# Reshaping a minibinder against a ribosomal protein acetyltransferase

A lone histidine, set on a strand among helical and loop residues, marks this binding site on [ribosomal protein bS18]-alanine N-acetyltransferase from Gammaproteobacteria. None of these binders has been made or assayed, so structures and outcomes alike are computed.

Target sequence: MSAALDTWPPRIRPMTQLDLPAVWEIEKNAYDYPWSRGIFVDCLRIPYVCEVIEERGVTLGYAIMSMGGDEAHLLNLCLAAPARGRGLGTRLLEHMMARATREGVGVLYLEVRPTNKTAIALYRRAGFRRIGVRKNYYRADQGREDALVLACSL

Starting 93-residue binder: MRVRLRAQLSDDISAEVEVEPKGNSYRAQVYIREKDGSNFFFIDFLPKSVVRDLDVDDEDDVRLVKLALRGDPMPKKEARAILRLIKEAARAL

Co-folded model of the target and the binder:
């Protein structure tokens, strides 16, 4: 009985204002061009669907999704570096897809850098397919980088 | 039905916004064109109540345009103009 509690897995829960310092620290360390802390405040205020994945009180990652009618847009999905390689990205993505499905969403889409092969593989395994390209969408050190647009039927 | 509005934001930057109702939200697409042909845009959903209450003089509301640009810098004047276009397009619906 209590042996299952001794192997306490990471859990996914709604993000709150109290999570923002840890969330923003993960964001700053993950991206060359991170969102500001104010953007995360705005996501909670709108609100969007904002979730964290944590383990024993340590924030491991987060995801943010907007929804409208039968469509949703995954705006951010990120894990702290020590949390990678454990299947937690898949768990968080599937959680967000399940939430969208419960809300009546028929299609979920996102943008991803073409050079982010790990994220693209994750999305393709989850059923996302490329539907387009947004030219010069992302900042880069020299000029801009295109975004792949991926979508998944739910 | 959807509404498209365009504006020249500066000598070098123009914007087009497209707003479409989606359930209790609007889908707001923002397309930015720069003099050298560069383009940026986003697709995001804003609750209708949020759009109704937008204030172009409120720094928190102007910051929503930065969210759409994934944190890319944008001068405050241009961000206000984009927010005004979103609000105007929604009112036309």
């Amino acid at each position: 009985m209590s042996a299952a509690l001794d192997t306490w897995p990471p859990r996914i829960r709604p993000m709150t204002q109290l999570d923002l310092p840890a969330v923003w620290e993960i964001e700053k360390n993950a991206y060359d061009y991170p969102w500001s802390r104010g953007i995360f405040v705005d996501c909670l205020r709108i609100p969007y669907v904002c979730e964290v994945i944590e383990e024993r009180g340590v924030t491991l990652g987060y995801a943010i999704m907007s929804m409208g009618g039968d469509e949703a847009h995954l705006l951010n999905l990120c894990l702290a570096a020590p949390a990678r390689g454990r299947g937690l990205g898949t768990r968080l993505l599937e959680h967000m897809m399940a939430r969208a499905t419960r809300e009546g969403v028929g299609v979920l889409y996102l943008e991803v850098r073409p050079t982010n092969k790990t994220a693209i593989a994750l999305y393709r395994r989850a059923g996302f397919r490329r539907i387009g390209v947004r030219k010069n969408y992302y900042r880069a050190d020299q000029g801009r980088e295109d975004a792949l647009v991926l979508a998944c039927s739910l | 039905m959807r509404v498209r509005l365009r504006a020249q934001l500066s000598d070098d930057i123009s914007a087009e916004v497209e707003v479409e109702p989606k359930g209790n939200s609007y889908r707001a697409q923002v397309y930015i064109r720069e003099k050298d042909g560069s383009n940026f845009f986003f697709i995001d959903f804003l609750p209708k109540s949020v759009v109704r209450d937008l204030d172009v003089d409120d720094e928190d509301d102007v910051r929503l345009v930065k969210l759409a640009l994934r944190g890319d810098p944008m001068p405050k004047k241009e961000a206000r103009a984009i927010l005004r276009l979103i609000k105007e397009a929604a009112r036309a619906l």

Swaps always name binder positions. Each design is built on and compared with the reference, the best binder so far.

## F42Y/F45L

Problem: On the binder's fourth strand, Phe42 grazes target Tyr137. Phe45 lies against target Ser66 to Gly68 and Glu71 to His73, its backbone hydrogen-bonded to Tyr48. What would you expect F42Y/F45L to do to binding strength?

Solution: Probably weaken it greatly, by prediction, so the start remains the reference. Tyr42 only brushes the target. Leu45 keeps the packing but loses the hydrogen bond, and binder Arg70 releases target His73. These changes do not clearly explain so large a drop.

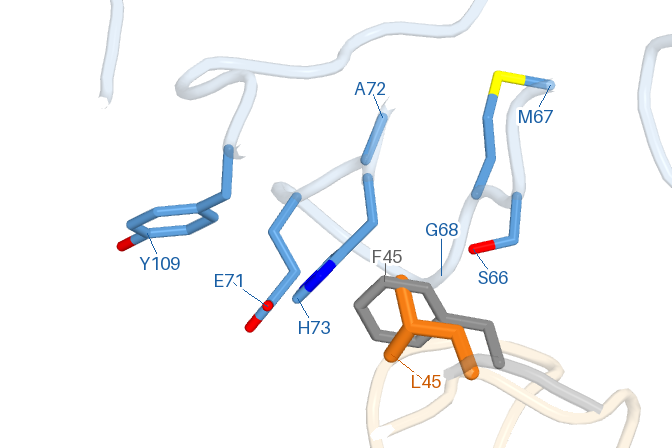
F45L beside target Ser66 to Gly68 and Glu71 to His73, with the old side chain gray, the new orange and target residues blue. Dashes in these pictures mark polar contacts in a single prediction; the text counts only contacts that most of the models share.

## F42Y/I43T

Problem: Binder Phe42 skims target Tyr137, while its strand neighbour Ile43 makes a backbone hydrogen bond to target His73. Would F42Y/I43T be considered affinity-maturing?

Solution: No, predicted affinity erodes, and the reference stands. Tyr42 still skims Tyr137, but Thr43 only brushes target His73 and Arg134. The missing hydrogen bond may be the cost.

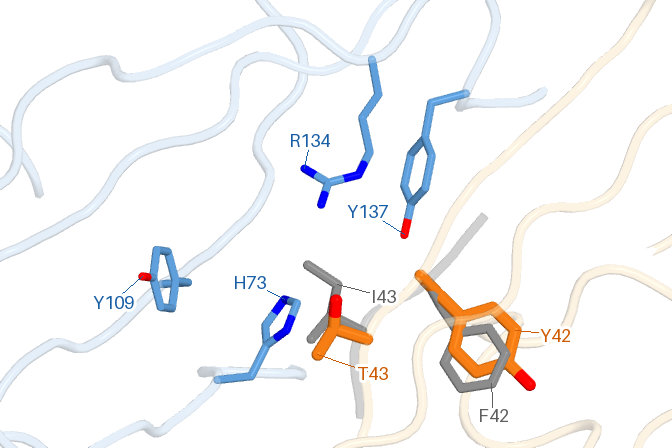
I43T and F42Y near target His73, Arg134 and Tyr137.

## N39D/P73N

Problem: Binder Asn39, on the fourth strand, grazes target Lys135 to Tyr137, and the binder's loop residue Pro73 rests on target Arg139. Would I regret ordering N39D/P73N?

Solution: Probably; modelled binding gets far worse, and both swaps are dropped. Asp39 stays peripheral and Asn73 hydrogen-bonds to Arg139, but binder Asp72 loses target Arg139 and Arg144. Proline's rigidity may help aim that aspartate.

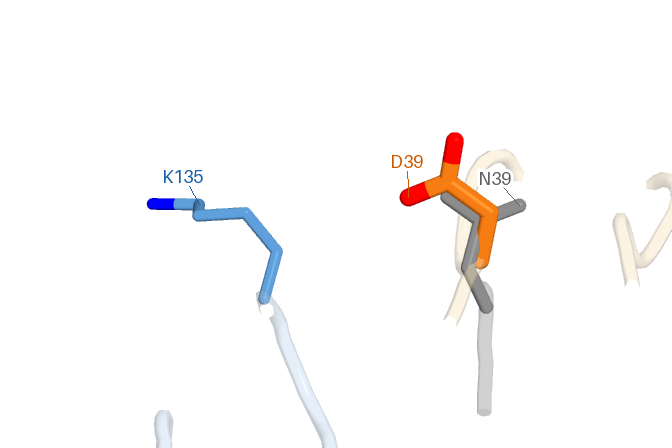
N39D beside target Lys135.

## F45Y/P73A

Problem: Binder Phe45 covers the target strands around Met67 and Glu71, and binder Pro73 meets target Arg139. Would F45Y/P73A tighten or loosen the grip?

Solution: Loosen it, in the prediction, so the reference holds. Tyr45 trades the backbone bond with target Tyr48 for a hydrogen bond to Glu71, and Ala73 makes no lasting contact. Losing proline's packing plausibly contributes.

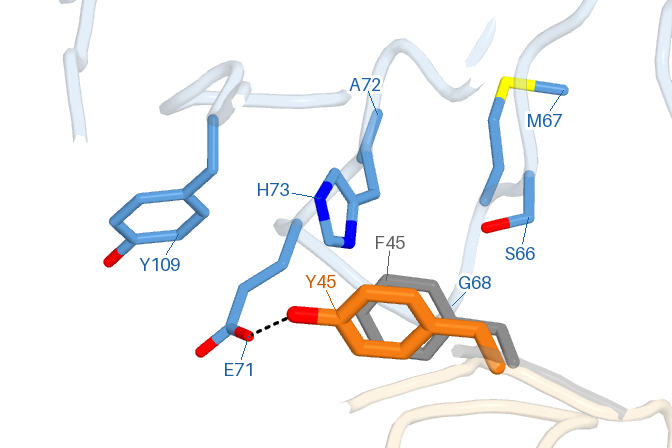
F45Y among target Ser66 to Gly68 and Glu71 to His73.

## L46I/G71W

Problem: The binder's strand residue Leu46 lightly touches target Ile46 and Tyr48, and its loop residue Gly71 grazes target Trp35 and Ile39. What, if anything, should L46I/G71W do to binding?

Solution: It is expected to weaken it severely, and is discarded. The variant cannot be placed reliably, so its contacts are unknown. Tryptophan may be too bulky for a loop position held by glycine.

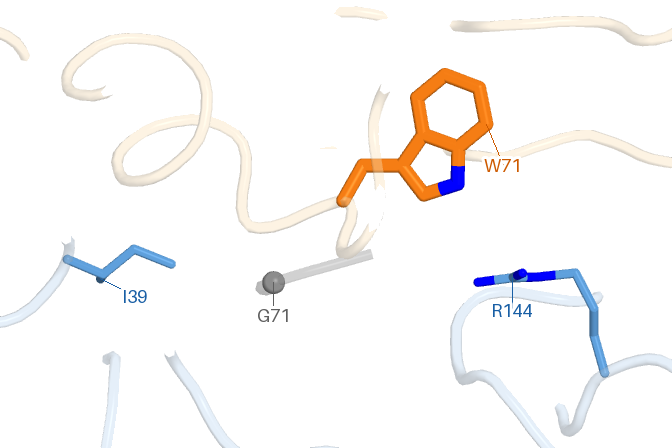
G71W, laid onto the earlier design's pose, with target Ile39 and Arg144.

## F40R/F41V

Problem: On the binder's fourth strand, Phe40 leans on target Arg144 and Phe41 on target Arg134. Would F40R/F41V count as affinity maturation?

Solution: Yes, computed affinity matures, and this becomes the reference. Arg40 lies along target Asn136 and Arg144 despite the like charge, while Val41 makes only glancing contact. Binder Lys22 gains a salt bridge to target Asp70, but other contacts disappear, leaving no clear explanation.

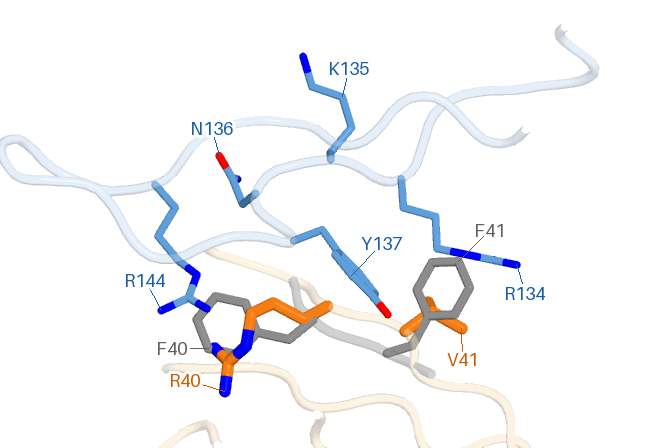
F40R and F41V facing target Arg134, Asn136, Tyr137 and Arg144.

## S25N/D60Q

Problem: Binder Ser25, on the third strand, skims target Met67 and Gly68. Binder Asp60, on the second helix, hydrogen-bonds through its backbone to target Arg45. Is S25N/D60Q an order I'd regret?

Solution: Probably; predicted binding falls sharply, and the reference stays. Asn25 presses on Gly68, Gln60 keeps the backbone bond, and binder Arg63 leaves target Gly38. Crowding at Gly68 or removing a negative charge near Arg45 could be responsible.

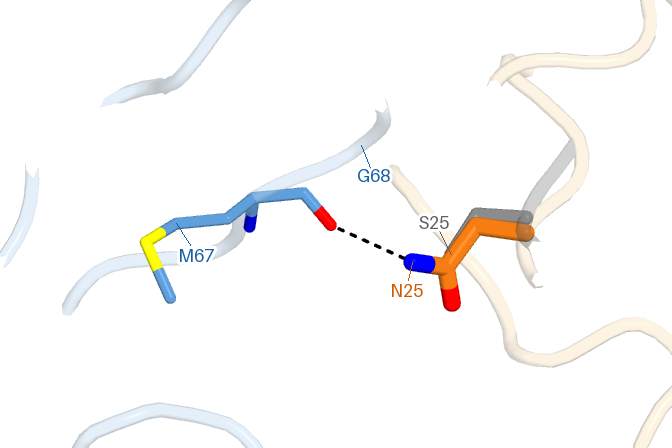
S25N next to target Met67 and Gly68.

## K22E/S25G

Problem: Binder Lys22, on the second strand, touches target Gly68, pairs backbones with Gly69 and forms salt bridges with Asp70 and Glu71. Binder Ser25 brushes target Met67 and Gly68. Does K22E/S25G tighten or loosen the hold?

Solution: It loosens the modelled hold drastically and is set aside. No dependable bound arrangement emerges. Glutamate is likely repelled by the two target acids, and glycine may also destabilize its strand.

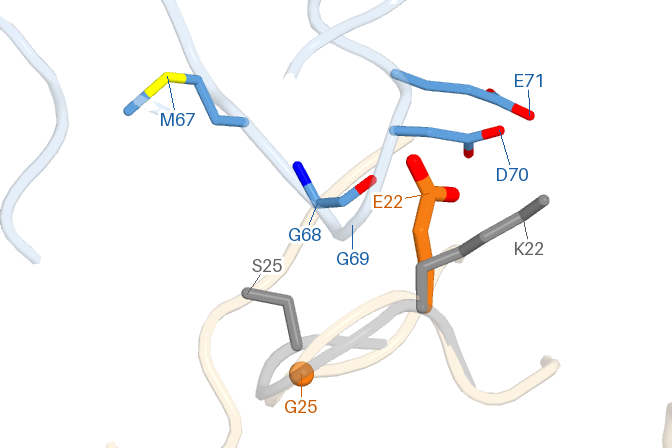
K22E and S25G, laid onto the earlier design's pose, with target Met67 to Glu71.

## N39K/F42Y

Problem: Binder Asn39 grazes target Lys135 and Asn136, and binder Phe42 now rests against target Tyr137. How would you expect N39K/F42Y to affect binding?

Solution: It is predicted to strengthen it, making this the reference. Lys39 and Tyr42 keep the same partners, and binder Lys22 loses its bridge to target Asp70. The contacts do not explain the gain.

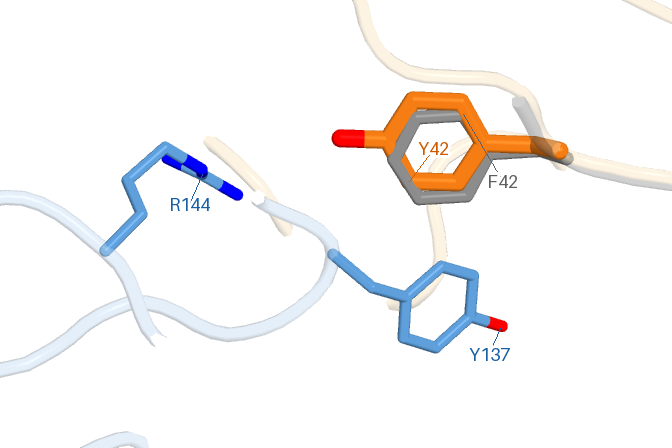
F42Y with target Tyr137 and Arg144.

## K22Y/V50Y

Problem: Binder Lys22 meets target Gly68 and Gly69 and pairs its charge with Glu71. Binder Val50, on the first helix, scarcely reaches target Ile46. Is K22Y/V50Y affinity-maturing?

Solution: No, predicted affinity erodes badly, and neither swap is kept. Tyr22 retains the backbone pairing but offers Glu71 a hydrogen bond in place of a salt bridge. Tyr50 settles against Ile46, while the binder's second helix loses contacts with target Arg45 and Tyr48. Lost charge or added bulk may be to blame.

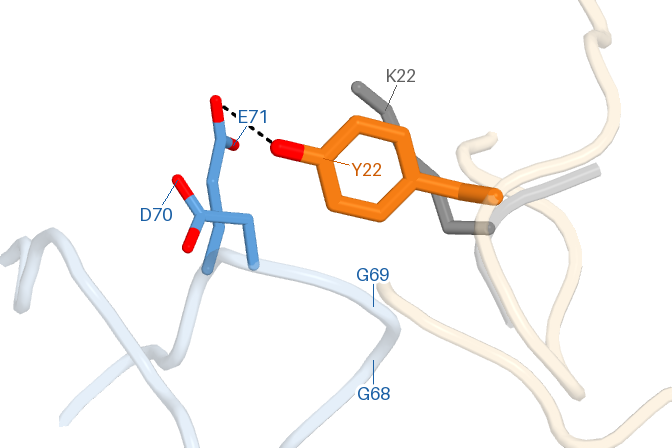
K22Y beside target Gly68 to Glu71.

## D44G/L64I

Problem: The binder's strand residue Asp44 hydrogen-bonds to target Tyr48, and its helical Leu64 sits against target Asp42 and Ile46. Would I regret ordering D44G/L64I?

Solution: Probably; computed binding is much worse, so the reference remains. Ile64 keeps both partners, but Gly44 has no stable contact and binder Arg40 leaves target Asn136 and Arg144. Glycine may slacken the strand they share.

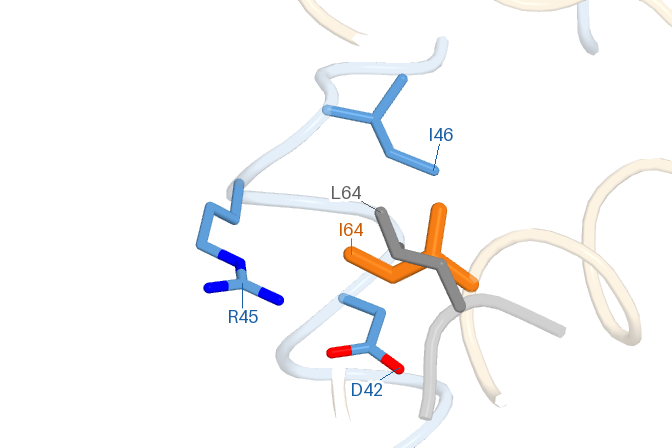
L64I against target Asp42, Arg45 and Ile46.

## L64F/D72T

Problem: Binder Leu64 contacts target Asp42 and Ile46, while the binder's loop residue Asp72 forms salt bridges with target Arg139 and Arg144. Would L64F/D72T tighten or loosen the grip?

Solution: Loosen it greatly, as modelled, and the pair is dropped. Phe64 adds contact with target Arg45, but Thr72 merely grazes Arg144. The lost salt bridges are the likelier cause, though neither swap is isolated.

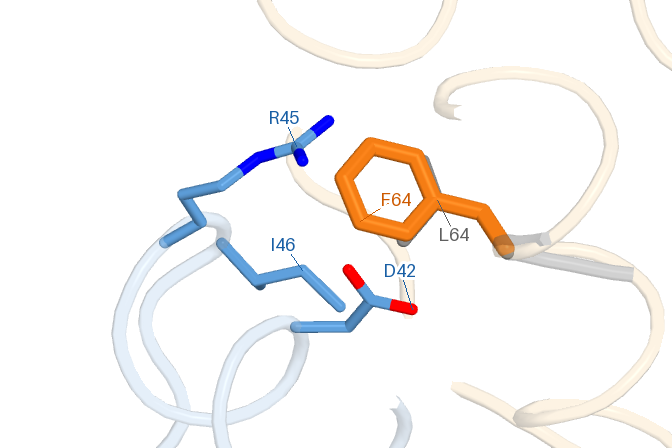
L64F with target Asp42, Arg45 and Ile46.

## A28I/F45L

Problem: Binder Ala28, on the third strand, has no lasting target contact. Binder Phe45 covers target Ser66 to Gly68, Glu71 and His73, its backbone bonded to Tyr48. What would you expect of A28I/F45L?

Solution: Stronger predicted binding, and it becomes the reference. Leu45 keeps the packing without the bond, binder Leu46 settles onto target Ile46 and Tyr48, and binder Lys22 regains target Asp70. Ile28 stays off the interface and may firm up the fold. F45L fares badly with F42Y on the starting binder, so its effect may depend on context.

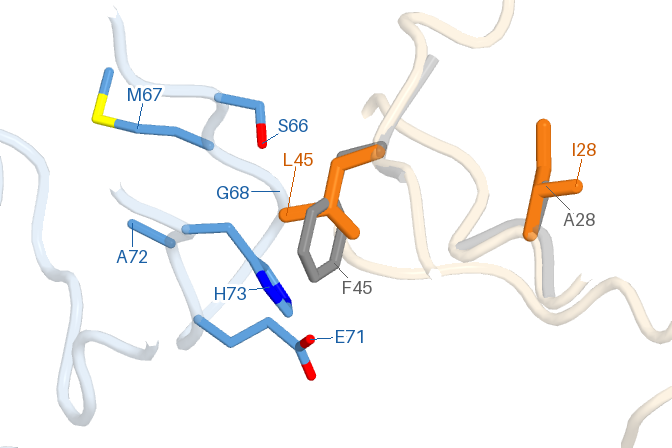
F45L and A28I, with target Ser66 to Gly68 and Glu71 to His73.

## R33E/S38T

Problem: On the binder's strands, Arg33 has no regular target partner and Ser38 brushes target Asn136. Would R33E/S38T mature affinity?

Solution: No, predicted affinity stays about flat, and the reference is retained. Thr38 sits more firmly on Asn136, while Glu33 remains unengaged. Both positions appear peripheral.

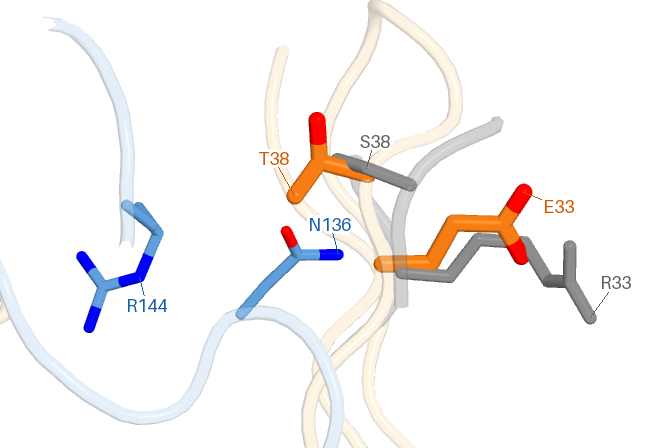
S38T and R33E, with target Asn136 and Arg144.

## R63P/L64K

Problem: On the binder's second helix, Arg63 touches target Gly38 and forms a salt bridge with Asp42, while Leu64 covers target Asp42 and Ile46. Is R63P/L64K something I'd regret ordering?

Solution: Probably; modelled binding worsens, and the swaps are dropped. Both new residues only graze Asp42, and binder Asp60 and Asp61 release target Arg45. Proline may distort the helix, and lysine likely suits the nonpolar Ile46 poorly.

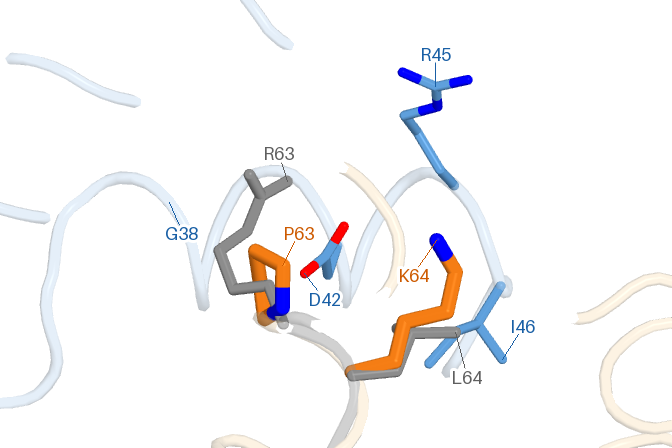
R63P and L64K opposite target Gly38, Asp42, Arg45 and Ile46.

## L64I/A81G

Problem: Binder Leu64 rests on target Asp42 and Ile46, while binder Ala81, on the third helix, makes no stable target contact. Does L64I/A81G tighten or loosen the grip?

Solution: Likely neither, by prediction, so the reference stands. Ile64 keeps the same partners, suggesting that a similarly sized hydrophobic side chain serves about equally well.

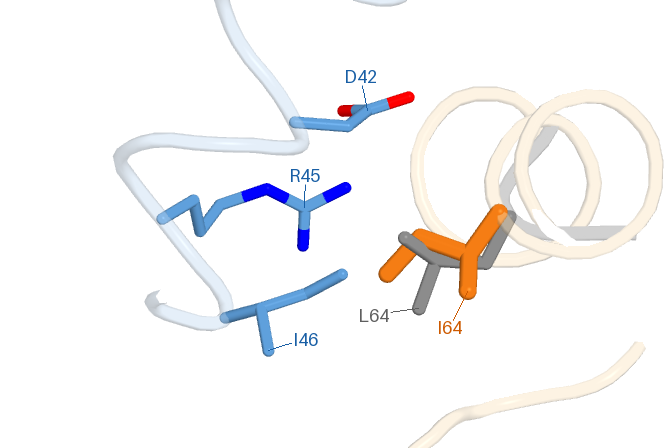
L64I beside target Asp42, Arg45 and Ile46.

## S38T/L64I

Problem: Binder Ser38 skims target Asn136, and binder Leu64 meets target Asp42 and Ile46. What should S38T/L64I do to binding strength?

Solution: Probably nothing, as computed, and the reference is unchanged. Thr38 lies against Asn136 and Ile64 preserves the packing. This tolerance points to glycine as the main problem in D44G/L64I.

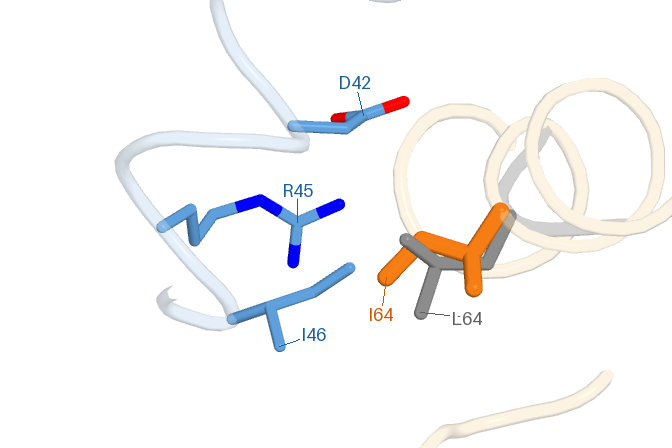
L64I facing target Asp42, Arg45 and Ile46.

## What does this target want from a binder?

The best design carries A28I/N39K/F40R/F41V/F42Y/F45L and is predicted to bind far better than the start. Its swaps arrive in pairs, so none earns individual credit.

Final sequence: MRVRLRAQLSDDISAEVEVEPKGNSYRIQVYIREKDGSKRVYIDLLPKSVVRDLDVDDEDDVRLVKLALRGDPMPKKEARAILRLIKEAARAL

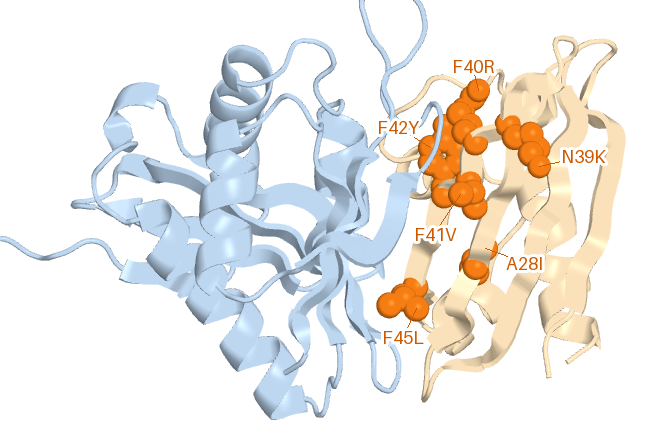
The whole final complex, with the target pale blue, the binder pale orange and side chains that differ from the start as orange spheres.

The predictions favor a binder whose fourth strand lies closely along the target. Arg40 and Tyr42 meet the target's loops, Ile43 covers target His73 and Arg134, and Asp44 hydrogen-bonds to target Tyr48. Binder position 45 suits a hydrophobic side chain, with leucine favored in the company of Ile28.

They also favor complementary charges around that strand: binder Lys22 and Arg27 at target Glu71, binder Asp61 at target Arg45, binder Arg63 at target Asp42, and binder Asp72, followed by Pro73, at target Arg139 and Arg144. Leucine or isoleucine at binder position 64 covers target Ile46.

Although paired swaps leave the blame uncertain, the predictions argue against removing the binder's charges at positions 22, 60 and 72, enlarging positions 25, 50 or 71, or putting glycine in its contacting strands and proline in its contacting helix.